Designing a minibinder against Q8WWC4

The starting design is a helical minibinder of 104 residues with no reliably predicted way of sitting on its target, the protein with UniProt accession Q8WWC4. Every structure and binding effect described here is computed rather than measured.

Target sequence: STEEKPQQHQKTKMIVLGFSNPINWVRTRIKAFLIWAYFDKEFSITEFSEGAKQAFAHVSKLLSQCKFDLLEELVAKEVLHALKEKVTSLPDNHKNALAANIDEIVFTSTGDISIYYDEKGRKFVNILMCFWYLTSANIPSETLRGASVFQVKLGNQNVETKQLLSASYEFQREFTQGVKPDWTIARIEHSKLLE

Starting design: SPEKEEWSWKAFEKYKQGELDKALEIFKELVKKYPDHLEALALMGLLYLEKGDPRKAIEVLETAISMAPEHVFIYKLLGEMLQRLGKHEEAEKYRQKAERLRNE

Swaps are always in the binder. Each mutant is built from, and compared with, the best design so far, called the current lead.

Q: The first mutant combines L49→K + H71→Y + R84→E, in helix 3, a loop and helix 5 respectively. None of the old residues has a dependable target contact. How does it compare with the start?

A: It ranks just as poorly and is dropped. The new charges and aromatic ring leave the binder's placement unresolved.

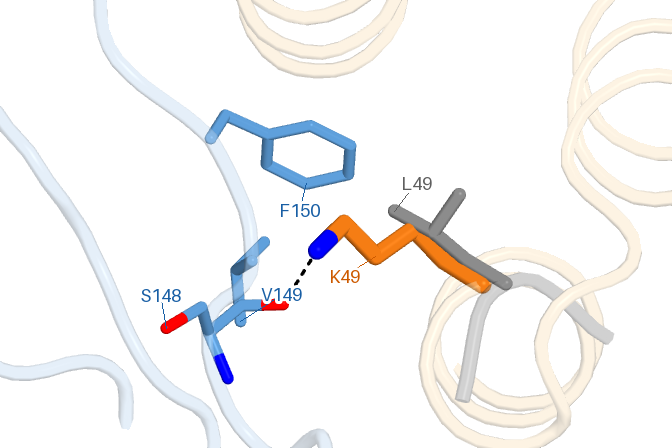
Binder swap L49→K with target S148, V149 and F150; close-ups show the old side chain in gray, the new in orange and target residues in blue. In every panel, a dashed line is a polar contact in that particular model; the text goes by what most predictions agree on, which may be fewer bonds.

Q: E50→D + F73→W shortens an acid in helix 3 and enlarges a ring in helix 5, neither with an established partner. What happens?

A: The score is equally poor, so the start remains the current lead. There is still no trustworthy interface to interpret.

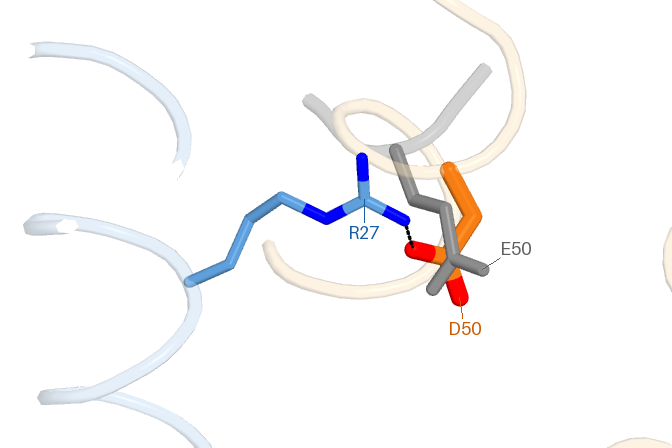
Binder swap E50→D with target R27.

Q: K16→E + R84→E turns two positive residues negative, in helices 1 and 5. Neither has an assignable contact beforehand. What is the effect?

A: Predicted binding is stronger, and both swaps are kept. The binder now has a defined pose, with E16 forming a salt bridge to target K31 and E84 resting against target P22. Added negative charge plausibly suits a target helix rich in lysine and arginine. Neither swap can be credited alone, and R84→E brings no gain in the first mutant.

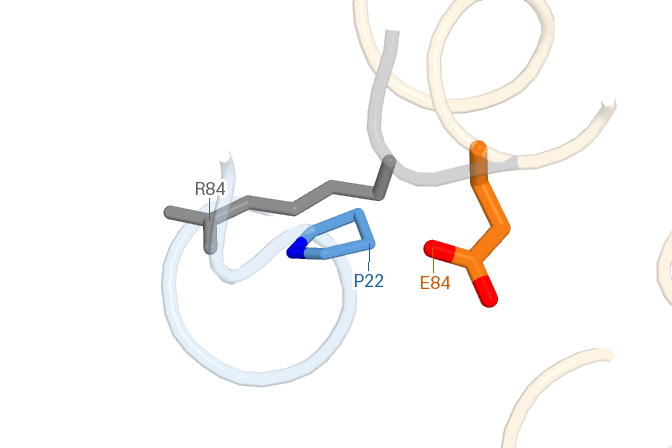
Binder swap R84→E with target P22.

Q: Binder L49 now touches target V26, E84 meets target P22, and H71 has no consistent partner. How does L49→K + H71→Y + E84→R fare?

A: It ranks about level with the current lead and is not kept. Its placement does become uncertain, perhaps because positive charges land beside nonpolar target residues, but the contacts do not explain why the ranking holds.

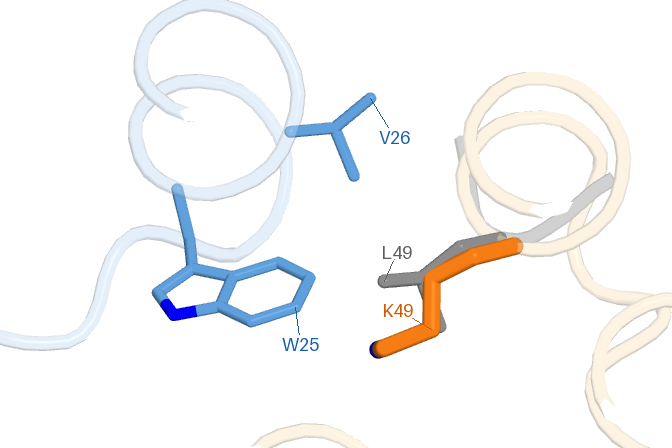
Binder swap L49→K with target W25 and V26.

Q: S8 in binder helix 1 grazes target Y38, while M81 in helix 5 lies against target V26. What does S8→W + M81→A do?

A: The pair is predicted to destabilize the complex and is discarded. No reliable pose remains. Tryptophan may crowd the interface, or alanine may remove useful hydrophobic packing; this mutant cannot separate the two.

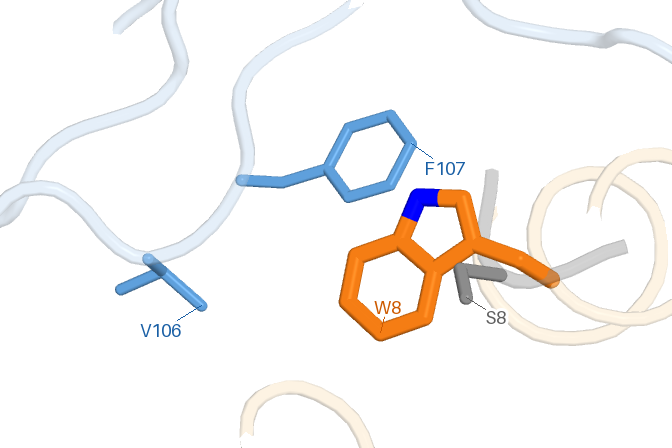
Binder swap S8→W with target V106 and F107.

Q: E5→V + F12→M + L49→V changes two residues in helix 1 and one in helix 3, which touch target Y38, L34 and V26 respectively. Where does it rank?

A: Predicted binding is essentially unchanged, and the current lead stays. All three positions keep their partners, and M12 also reaches target I30. As the pose shifts, binder S8 and W9 gain packing with target Y38, while binder E39 leaves target L34 and A37. Gains and losses may cancel.

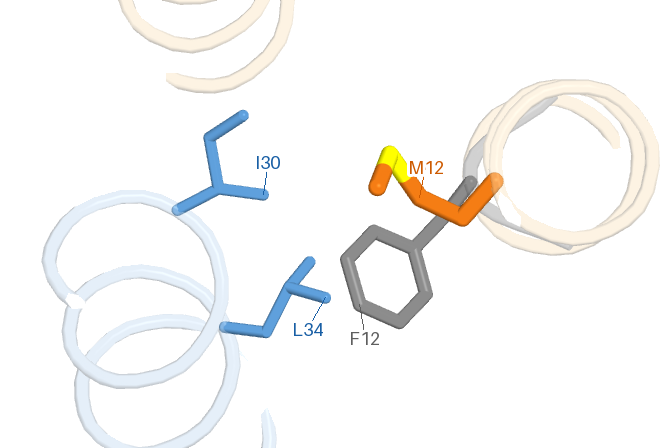
Binder swap F12→M with target I30 and L34.

Q: Binder E16 pairs with target K31, A42 in helix 3 touches target I30, L77 in helix 5 touches target V26 and I30, and H71 has no lasting contact. What follows from E16→K + A42→V + H71→Y + L77→Q?

A: This mutant is far superior by the score and becomes the current lead. The binder repositions, bringing both V42 and Q77 against target F33. K16 only brushes target I115, and Y71 has no steady partner. Binder S8 and W9 settle onto target Y38, with W9 also reaching target L34 and leaving target Y117.

A closer fit around the aromatic rings may outweigh the lost salt bridge, although the gain belongs to the four swaps together.

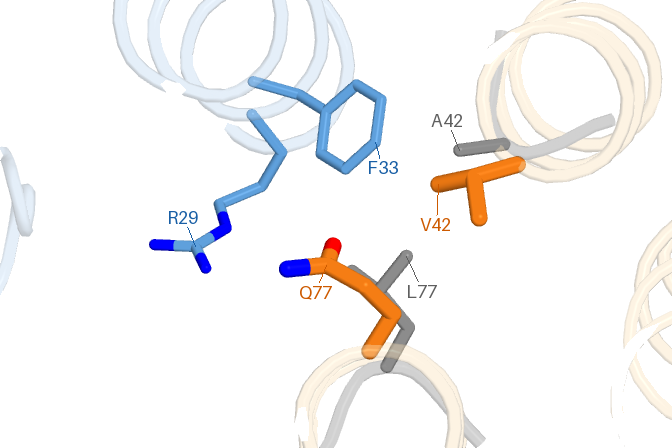
Binder swaps L77→Q + A42→V with target R29 and F33.

Q: K16→Q + E84→Q replaces two charges with neutral amides. K16 lightly contacts target I115, and E84 now lies against target W25. Does the ranking move?

A: Hardly at all, and neither swap is retained. Q84 still meets target W25, while Q16 has no persistent contact. Binder Q77 gains a hydrogen bond to target R29 as W9 loses target L34, possibly an even trade.

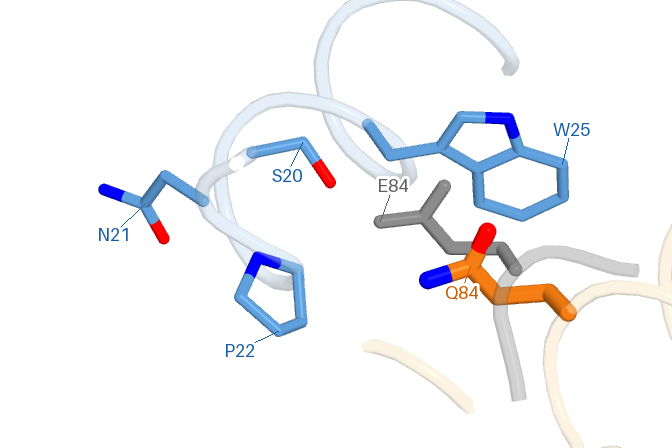
Binder swap E84→Q with target S20, N21, P22 and W25.

Q: Y15 in binder helix 1 rests on target I30. How does Y15→Q perform?

A: It outperforms the current lead in silico and is carried forward. Q15 keeps the contact, and binder F12 now reaches target I30 too. The slimmer, more flexible glutamine may let the neighboring ring approach.

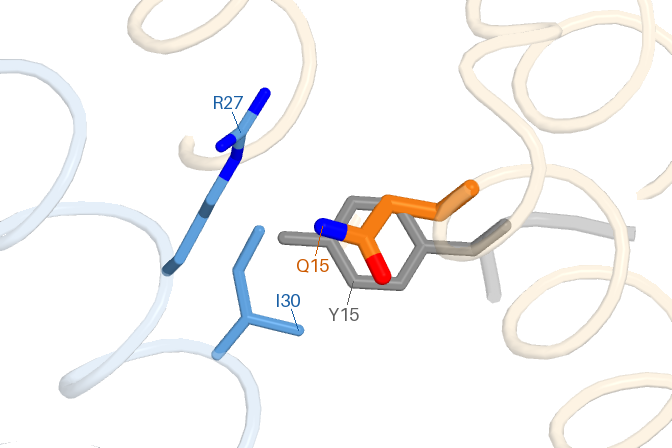
Binder swap Y15→Q with target R27 and I30.

Q: F73 in binder helix 5 sits against target F33 and W36. What comes of F73→M?

A: The two designs rank about the same, so F73 stays. Methionine touches both target rings, suggesting that hydrophobic bulk can serve here without being aromatic. Elsewhere, binder H37 loses its hydrogen bond to target Y38, and E50 its packing with target R27.

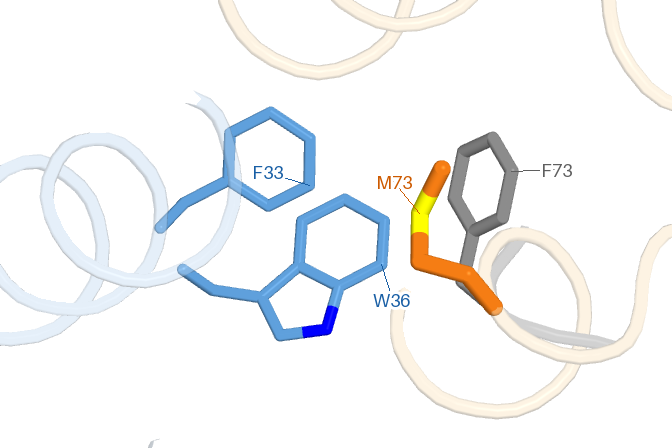
Binder swap F73→M with target F33 and W36.

Q: Binder L49 contacts target V26, and Q77 contacts target F33. What is the result of L49→M + Q77→M?

A: Predicted binding is much the same, and the mutant is set aside. M49 holds on to target V26, but M77 only skims target F33. Binder P54 gains a contact with target K11 and E84 a hydrogen bond to target S20, while E50 loses packing with target R27. These changes may balance out.

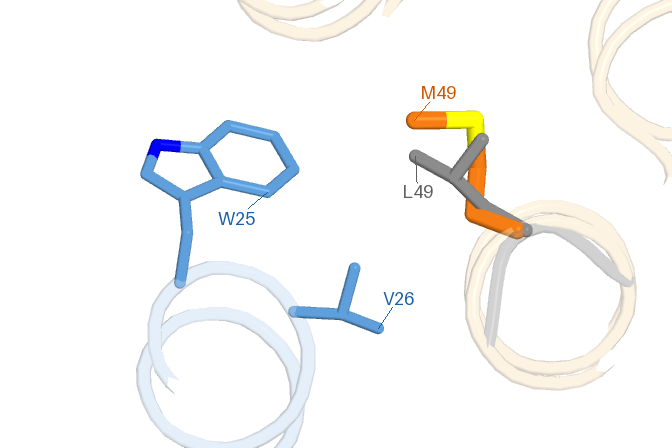
Binder swap L49→M with target W25 and V26.

Q: What about Q77→M alone, replacing the helix 5 glutamine that lies against target F33?

A: It ranks far worse and is rejected. The binder no longer has a dependable placement. The polar amide may suit this position when residue 49 is leucine, but methionine is tolerated alongside L49→M, and the contacts do not settle why.

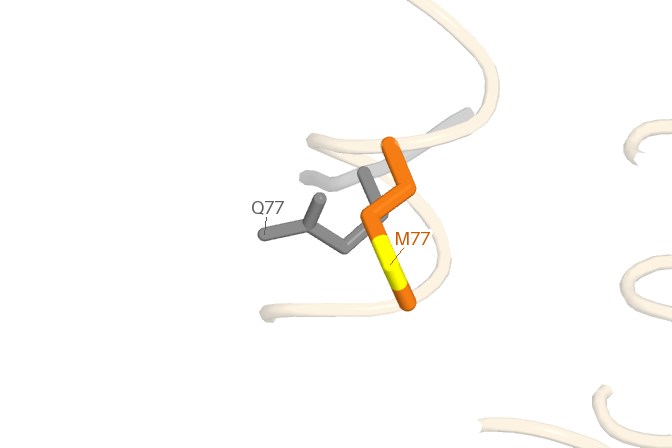
Binder swap Q77→M, with no target residue near enough to draw.

Q: E84 in binder helix 5 leans on target W25. How does E84→Q do by itself?

A: Predicted binding is much weaker, so E84 stays. The pose becomes uncertain. Losing an acid near a basic target helix could be costly. The same swap is tolerated earlier with K16→Q, which preserves net charge, but that mutant also has Y15, so charge balance is only one possible explanation.

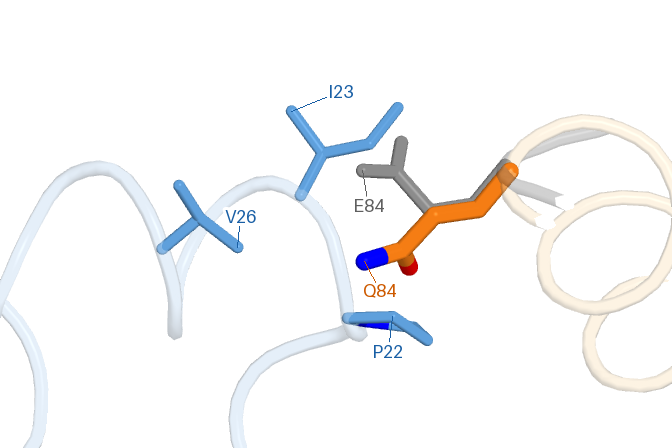
Binder swap E84→Q with target P22, I23 and V26.

Q: Binder loop residue Y71 makes no sustained contact with the target. What does Y71→H, a return to the starting residue, do?

A: It ranks slightly better and is kept. Histidine has no regular target partner either, so the contacts leave this small gain unexplained.

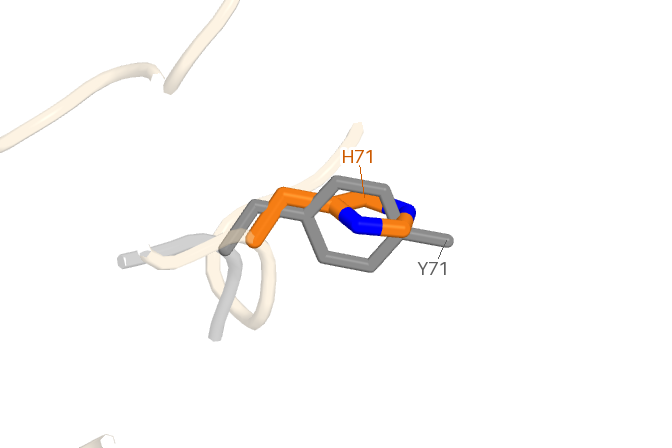
Binder swap Y71→H, with no target residue near enough to draw.

This last mutant is the best design overall. It ranks far better than the start, has a confidently predicted interface, and carries the net swaps Y15→Q + A42→V + L77→Q + R84→E.

Final design: SPEKEEWSWKAFEKQKQGELDKALEIFKELVKKYPDHLEALVLMGLLYLEKGDPRKAIEVLETAISMAPEHVFIYKQLGEMLQELGKHEEAEKYRQKAERLRNE

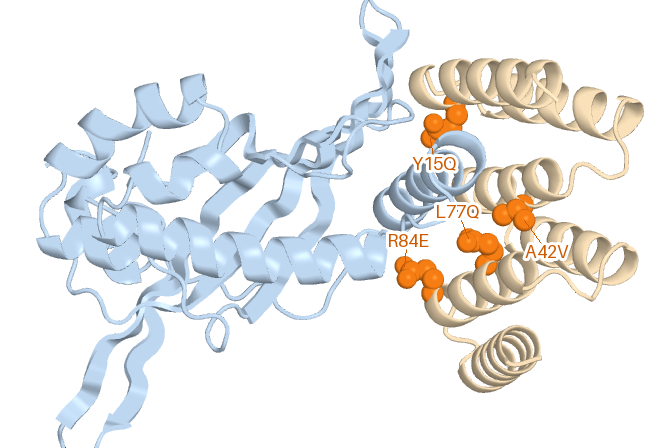
The whole final complex, with the target pale blue, the binder pale orange and side chains that differ from the start as orange spheres.

The predictions favor a binder that covers the hydrophobic residues of the target helix running from P22 to F39. Target F33 is surrounded by binder E39, V42, L43, F73 and Q77. Binder aromatics W9 and F12 share target L34, with W9 also covering target Y38 and F39. Binder F12, Q15 and L46 meet target I30, and L49 meets target V26. Glutamine is preferred to tyrosine at binder position 15, while position 73 accepts phenylalanine or methionine, and position 49 tolerates other nonpolar residues in the combinations tried.

Around this core, the predictions favor acids facing the target's basic residues: binder E39, E50 and E80 form salt bridges with target K41, R27 and R29 respectively. Binder S8 and H37 supply hydrogen bonds to target Y38, and E84 lies against target W25. The swaps to avoid, by these predictions, are S8→W + M81→A together, and Q77→M or E84→Q alone. Both of the latter are tolerated in other company, so a swap's predicted effect needs checking in the design that will carry it.